# An antibody Fv against a response regulator receiver domain

The binder covered a patch of helices, strands and loops in the C-terminal part of its target, a response regulator receiver domain-containing protein from Parapedobacter indicus. This surface mixed small and branched hydrophobic side chains with several arginines. All structures and outcomes described here were computed, and none was measured.

Target sequence: MDICVMIVDDDQIFNLMTRLQLVNAGISTRPYTFTNGKEALSFITEHSRSHTPILLFLDINMPEISGWQVLDQLEEMTIHRKVYVVIATSSIDSADRRRAASYERVVGYFIKPLKYEQVLSLKRIAPLSELFIGH

Starting design: VH: DVQLQESGPGLVKPSQSLSLTCSVTGYSITNLAYWSWIRQFPGNKLEWMGYISFDGSTDFNPSLKSRFSITRDTSKNQFFLKLNSVTTEDTATYYCTRGRYPFPFLQFWGQGTSVTVSS VL: DIQLTQTTSSLSASLGDRVTISCRASQDIDDALNWYQQKPDGTVKLLIYYVDMLQSGVPSRFTASGSGRDYSLAISNLEQEDIATYFCQQIRSLPYTFGGGTKLEIK

Folding the sequences together gives this model.
């Protein structure tokens, strides 16, 4: 069973670099990238009946709908697949970390730019580690 | 429903080892969480003893030094405390807990088990 | 280690009152403070995490605030079920330490 990796950030350079880090770490060979939360939610809705877990890298500060609004909508959706969220943010505000802690789907919180060691640390998450390609 | 239940001897002699079991139902201990031991001394003081995380990694209170360890049996969905060379100062109520990963506040607590160290 | 001080070890109040319980850290803990309720039978529940975030299932009459070193828990419209001991805990750095507790009695 493969994991579906999604990278959601309005910064295309961040999306490219993160995709490369995830491929190099052996987490996925084909991470999907999205430059807005609406497209990411549409993708999840369109495939909501799949059993493949999602690992979602999510930026908070995005135009139109924020990463918070994406998280809120995920809580309201009927989704039969597991969705694991890793927040990647430029914010050093402790209020953002506190808010992130209220979302059960959030399994990581990283300050941008992502370091390769942080990406590798995701392999320690036992429910996910058996799903990663190329281990 | 997540439930945690402590079990083990209520009385241990000084210089022996204390062993306790936490049995977890309603949630796999390999799912994302910190699995911690907390003890409460007479006089109500609480002490965080340490955790074993979902992936088997551990961190312990330095005050316990090398006397203390946490292990687990994933097939039985249990984790264990071992405290060596006990003294009367180890008399306490021991709680096992499930903590939120990666934000380690303690969401669920067992009922607690009383342990007396006495000759 | 970071020490947490709850200077009031016990307090007594009437049904319907509002009470405030204080917790002071020995250093800035950057909002990494939680509150727990221990009932007389020894059962413990999380009330509030990260200063003011209410745990699911906890009544809204529990509120909290603070920053830096100084934090407080407030309970409004006191009910009989609020008879308990209240502990703060920091999770800023290991080892995670607790305050000494504040015992609430209702007269």
């Amino acid at each position: 069973m493969d994991i579906c990796v999604m990278i959601v950030d309005d910064d295309q350079i961040f999306n490219l670099m993160t995709r490369l880090q995830l491929v190099n770490a052996g987490i996925s060979t084909r991470p999907y990238t999205f430059t807005n939360g609406k497209e990411a939610l549409s993708f999840i809705t369109e495939h909501s009946r799949s059993h493949t877990p999602i690992l979602l890298f999510l930026d908070i500060n995005m135009p139109e709908i924020s990463g918070w609004q994406v998280l809120d909508q995920l809580e309201e959706m009927t989704i039969h697949r597991k969705v694991y969220v890793v927040i990647a943010t430029s914010s050093i505000d402790s209020a953002d970390r506190r808010r992130a802690a209220s979302y059960e789907r959030v399994v990581g919180y990283f300050i941008k730019p992502l370091k390769y060691e942080q990406v590798l640390s995701l392999k320690r998450i036992a429910p996910l580690s058996e799903l990663f390609i190329g281990h | 429903d997540v439930q945690l239940q402590e079990s083990g001897p209520g009385l241990v002699k000084p210089s022996q080892s204390l062993s306790l079991t936490c049995s977890v139902t309603g949630y796999s201990i390999t799912n994302l969480a910190y699995w911690s031991w907390i003890r409460q001394f007479p006089g109500n003081k609480l002490e965080w003893m340490g955790y074993i995380s979902f992936d088997g990694s551990t961190d312990f209170n330095p005050s316990l030094k090398s006397r203390f360890s946490i292990t687990r049996d994933t097939s039985k969905n249990q984790f264990f405390l071992k405290l060596n060379s006990v003294t009367t100062e180890d008399t306490a109520t021991y709680y096992c807990t499930r903590g939120r990963y990666p934000f380690p506040f303690l969401q669920f607590w067992g009922q607690g088990t009383s342990v007396t160290v006495s000759s | 280690d970071i020490q947490l001080t709850q200077t009031t070890s016990s307090l007594s109040a009437s049904l319907g009152d509002r009470v405030t319980i204080s917790c002071r850290a020995s250093q800035d803990i950057d909002d990494a403070l939680n509150w727990y309720q221990q009932k007389p039978d020894g059962t413990v529940k999380l009330l509030i995490y990260y200063v003011d975030m209410l745990q699911s299932g906890v009544p809204s009459r529990f509120t909290a605030s603070g920053s830096g070193r100084d934090y407080s828990l407030a309970i409004s419209n006191l009910e009989q079920e609020d008879i308990a001991t209240y502990f703060c805990q920091q999770i800023r750095s290991l080892p995670y330490t607790f305050g000494g507790g504040t015992k609430l009695e209702i007269k």

Binder residues carry H: for the heavy chain or L: for the light chain, while target residues have no prefix. Numbering is sequential along each chain and follows no antibody scheme.

## Round 1: H:F54D and L:D30M

H:F54, in CDR-H2, lay against R124, I125 and A126, while L:D30, in CDR-L1, grazed S94. Set against the starting design, the variant was predicted to be a far weaker binder, and neither substitution was kept.

No reliable pose emerged. A charge beside hydrophobic I125 may have been costly, as may the loss of a light-chain acid near the target's arginines.

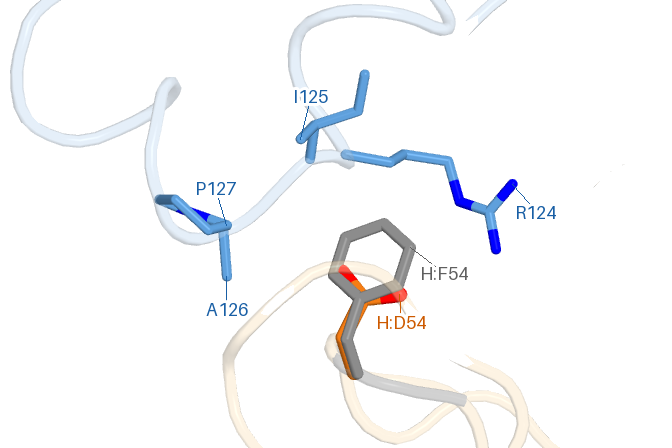
H:F54D laid onto the earlier pose near R124, I125, A126 and P127, with the old side chain gray, the new one orange and target residues blue. Throughout, dashed lines are the polar contacts of just the one model drawn; the text goes by what most predictions agree on, which may be fewer bonds.

## Round 2: H:L32I and H:F54S

H:L32, in CDR-H1, touched Y84, V107, I125 and P127, and H:F54 covered R124 through A126. Following these substitutions, the target was expected to be bound better, and the variant became the best design so far.

H:I32 retained V107 and I125, and H:S54 formed a hydrogen bond to the A126 backbone, although H:S57 lost its bond to R124. A small hydroxyl may have suited this edge better than a ring, but neither substitution was tested alone.

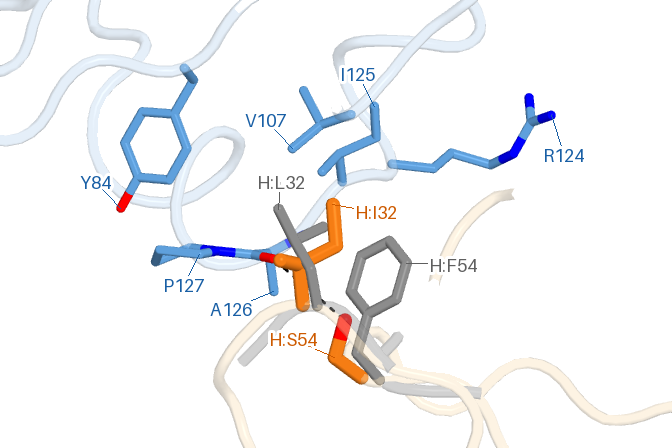
H:L32I and H:F54S with Y84, V107, R124, I125, A126 and P127.

## Round 3: H:N31M, H:R100L and H:F105E

H:R100, in CDR-H3, donated hydrogen bonds to the backbone of A101, Y103 and V106. H:N31 brushed A126 and P127, and H:F105 brushed A101. The predicted effect on binding was strongly negative, so all three were dropped.

The variant could not be placed with confidence. Leucine has no side-chain donors for backbone carbonyls, making H:R100L a likely contributor.

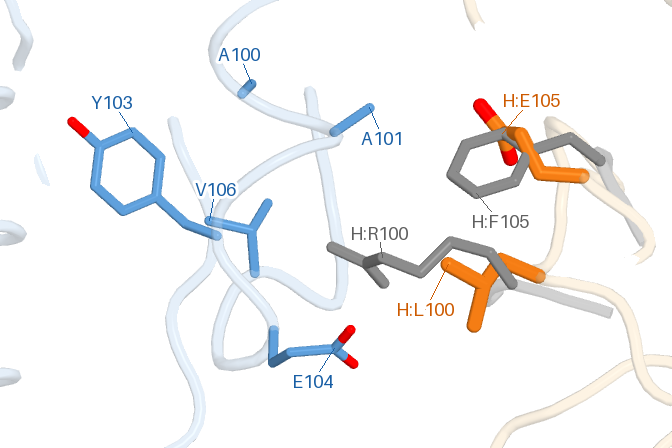
H:R100L and H:F105E laid onto the earlier pose near A100, A101, Y103, E104 and V106.

## Round 4: H:F105Y and L:D30N

H:F105 made only slight contact with A101. In the best design so far, L:D30 held R97 through a salt bridge and a backbone hydrogen bond. The variant was modelled as a weaker binder and was set aside.

H:Y105 gained a hydrogen bond to the A101 backbone, but L:N30 merely skimmed S94, and L:Y50 lost its backbone bond to R98. Removing the charge that paired with R97 probably outweighed the gain.

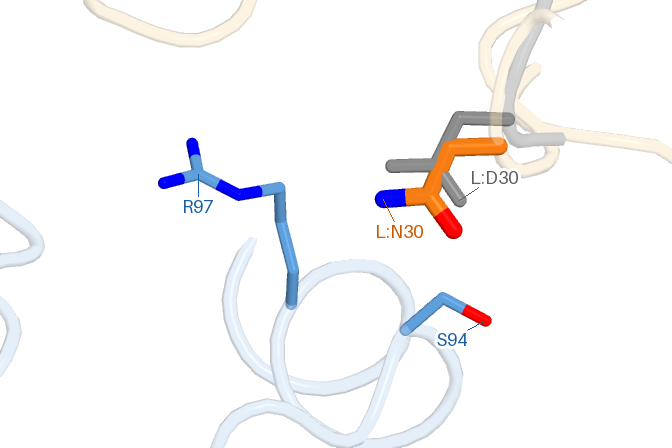
L:D30N with S94 and R97.

## Round 5: H:F103R and L:D52T

H:F103, in CDR-H3, nestled among R97, A100, A101, V106 and Y109, while L:D52, in CDR-L2, formed a salt bridge with R98. After these substitutions, the target was predicted to be bound far worse, and both were discarded.

The binding position became uncertain. Either change could have explained this, since one put a positive charge into a largely hydrophobic site beside R97 and the other removed a partner of R98.

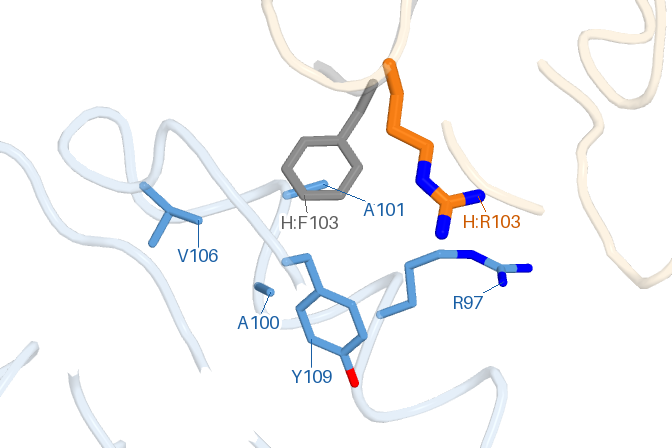
H:F103R laid onto the earlier pose near R97, A100, A101, V106 and Y109.

## Round 6: H:D55N, H:R100H and L:M53F

H:D55 rested against R124, H:R100 bonded to the target backbone, and L:M53 lightly touched R98 and S102. The computed effect on binding was sharply negative, leaving the best design so far unchanged.

No dependable pose was found. Histidine, like leucine earlier, lacked arginine's reach and array of donors, although neutralizing H:D55 or adding a ring at L:53 could also have mattered.

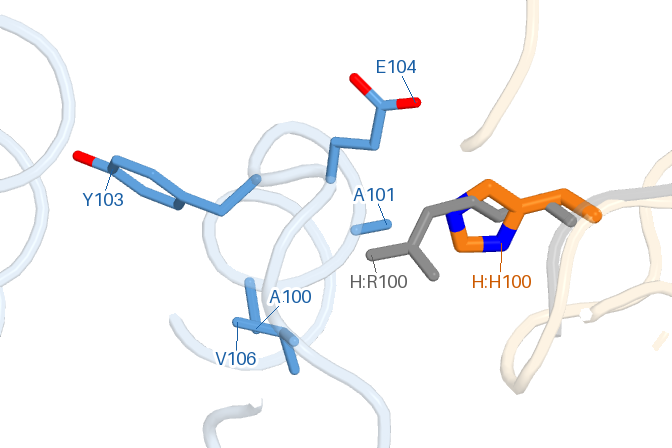
H:R100H with A100, A101, Y103, E104 and V106.

## Round 7: H:T30L and H:P102V

H:T30 sat at the fringe, near A126 and P127, and H:P102 pressed against V107. Compared with the best design so far, the variant was a much weaker predicted binder and was not retained.

Its placement was unresolved. Proline restricts the backbone, so replacing it may have loosened CDR-H3 right beside H:F103.

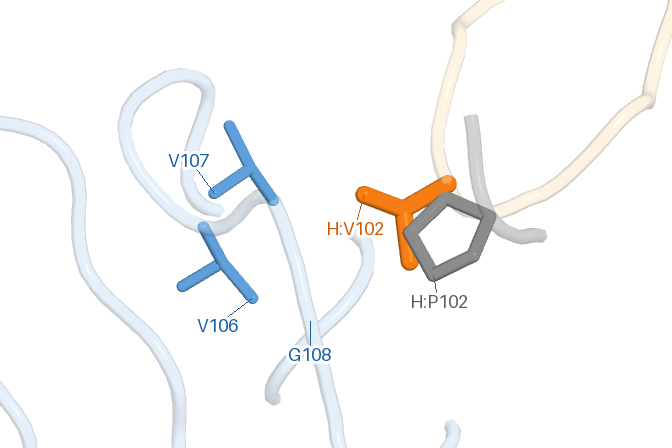
H:P102V with V106, V107 and G108.

## Round 8: H:I32L, H:S54F and H:Y101H

H:I32 contacted V107 and I125, H:S54 bonded to the A126 backbone, and H:Y101 leaned on I125. With the first two returned to their starting residues and histidine at the third, the target was expected to be bound far worse. None was carried forward.

H:L32 regained P127, and H:F54 lay on R124 and I125, but the A126 bond disappeared and H:D55 left R124. H:H101 only grazed V106 and V107. Undoing round 2 probably contributed, and the smaller ring may have added to the cost.

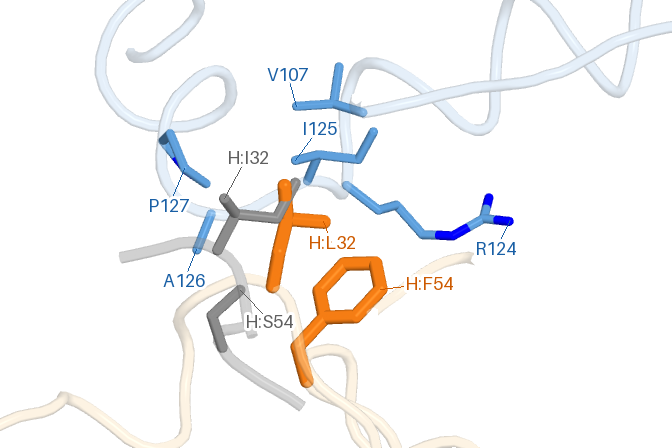
H:I32L and H:S54F with V107, R124, I125, A126 and P127.

## Round 9: H:P102L and L:M53Q

H:P102 sat against V107, and L:M53 was in marginal contact with R98 and S102. The modelled effect on binding was heavily negative, and the pair was rejected.

The model gave no trustworthy arrangement. Leucine, like valine, preserved hydrophobicity, which suggested that proline's shape mattered, though both variants carried another substitution.

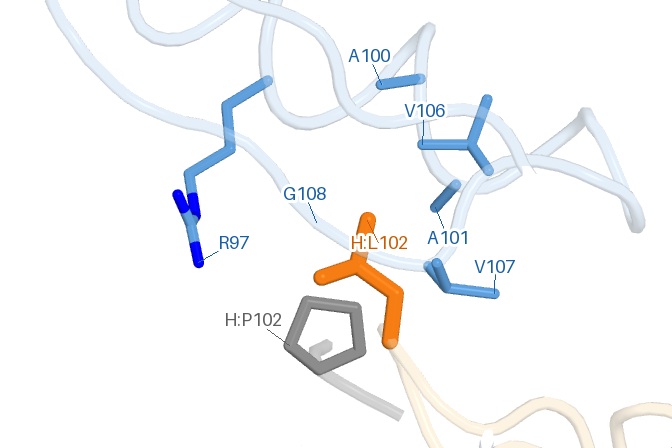
H:P102L with R97, A100, A101, V106, V107 and G108.

## Round 10: L:D31T and L:Y50N

L:D31 formed a hydrogen bond with S94 and a salt bridge with R98. L:Y50 lay across R98 and A101 and made a backbone hydrogen bond with R98. The variant was predicted to be a far weaker binder than the best design so far, which stayed in place.

No convincing pose remained. R98 was deprived of both a countercharge and an aromatic neighbor, plausibly undermining the light chain's hold.

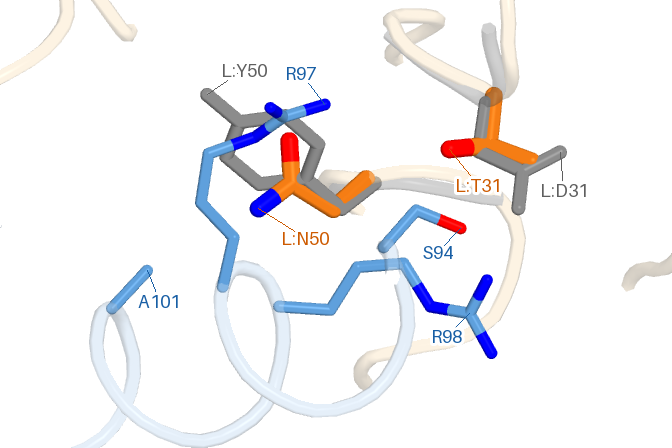
L:Y50N and L:D31T laid onto the earlier pose near S94, R97, R98 and A101.

## Round 11: H:D55T and L:Y49E

H:D55 touched R124, and the framework residue L:Y49 covered A101 and S102. Following these substitutions, the target was computed to be bound much worse, and neither was adopted.

The complex was too uncertain to interpret. Glutamate was probably a poor cover for alanine, and threonine offered R124 no negative charge.

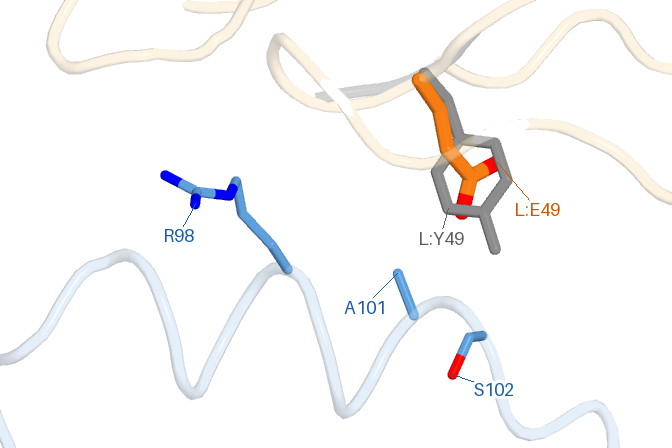
L:Y49E laid onto the earlier pose near R98, A101 and S102.

## Round 12: H:N31S and H:Y101H

H:N31 skimmed A126 and P127, while H:Y101 rested on I125. The predicted effect on binding was strongly negative, so the best design so far stood.

H:S31 made no lasting contact, but H:H101 still reached I125. New packing even appeared between H:R100 and E104, H:P102 and G108, and L:D31 and R98. These contacts did not explain the decline, although H:Y101H was shared with round 8.

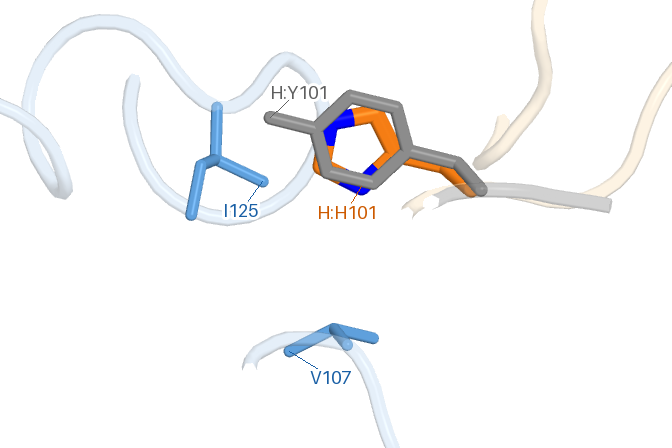
H:Y101H with V107 and I125.

## Round 13: H:N31G, H:S57T and L:M53N

H:N31 brushed A126 and P127, H:S57 had no persistent target contact, and L:M53 grazed R98 and S102. The variant was a stronger predicted binder and became the best design so far.

L:N53 formed a hydrogen bond to the R98 backbone, while L:Y50 lost its own bond to that residue. H:G31 and H:T57 just reached P127 and R124, respectively. H:P102 gained packing against G108, and L:D31 against R98. Asparagine's short amide may have fitted especially well, but the credit belonged to the three substitutions together.

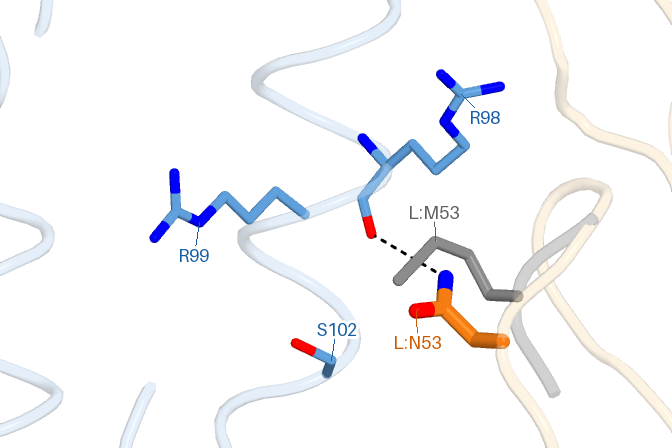
L:M53N with R98, R99 and S102.

## Round 14: H:D55N, L:D31S and L:N53D

H:D55 now formed a salt bridge with R124. L:D31 paired with R98 and bonded to S94, and L:N53 bonded to the R98 backbone. After these substitutions, the target was expected to be bound far worse, and they were abandoned.

No pose could be assigned confidently. The variant lacked the acids behind both salt bridges, and aspartate could not donate a hydrogen bond as asparagine had, so the likely damage was spread across both chains.

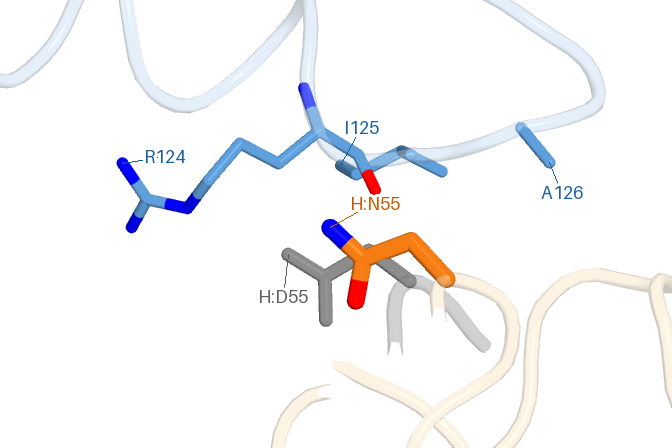
H:D55N laid onto the earlier pose near R124, I125 and A126.

## The final design

The best design overall came from round 13 and carried H:N31G, H:L32I, H:F54S, H:S57T and L:M53N. It was predicted to bind far better than the start, with moderate confidence in its interface.

Final design: VH: DVQLQESGPGLVKPSQSLSLTCSVTGYSITGIAYWSWIRQFPGNKLEWMGYISSDGTTDFNPSLKSRFSITRDTSKNQFFLKLNSVTTEDTATYYCTRGRYPFPFLQFWGQGTSVTVSS VL: DIQLTQTTSSLSASLGDRVTISCRASQDIDDALNWYQQKPDGTVKLLIYYVDNLQSGVPSRFTASGSGRDYSLAISNLEQEDIATYFCQQIRSLPYTFGGGTKLEIK

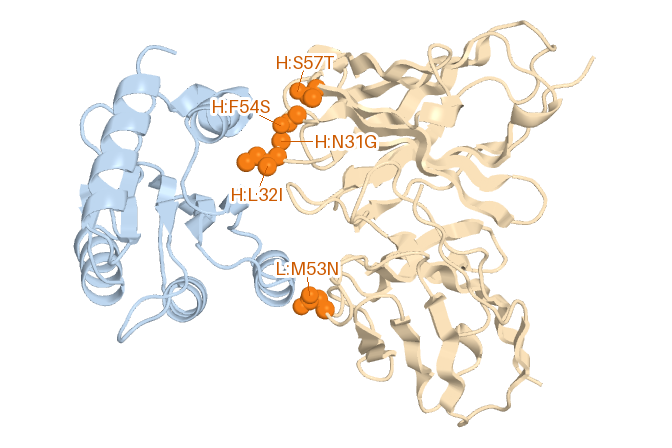
The whole final complex, with the target pale blue, the binder pale orange and side chains that differ from the start as orange spheres.

## What this target wants from a binder

Substitutions always came in groups, so preferences at single positions were inferences. At the center, the predictions favored an aromatic H:F103 among R97, A100, A101, V106 and Y109, and a long donor, H:R100, reaching the backbone of Y103 and V106. Rigid H:P102 covered V107 and G108. H:Y101 and hydrophobic H:I32 shared V107 and I125, with the isoleucine also reaching Y84 and P127 in the final model.

Around this center, they favored acids facing arginines: H:D55 at R124, L:D31 at R98 and, on evidence from earlier poses, L:D30 and L:D52. The rings of L:Y49 and L:Y50 covered the helix from R98 to S102, and the amide of L:N53 bonded to its backbone. Small residues at H:31 and H:54 accompanied the gains, though smallness alone was not enough.

The predictions disfavored variants that removed those acids, shortened H:R100, replaced H:P102, put histidine at H:101 or exchanged the contacting aromatic rings for charged side chains.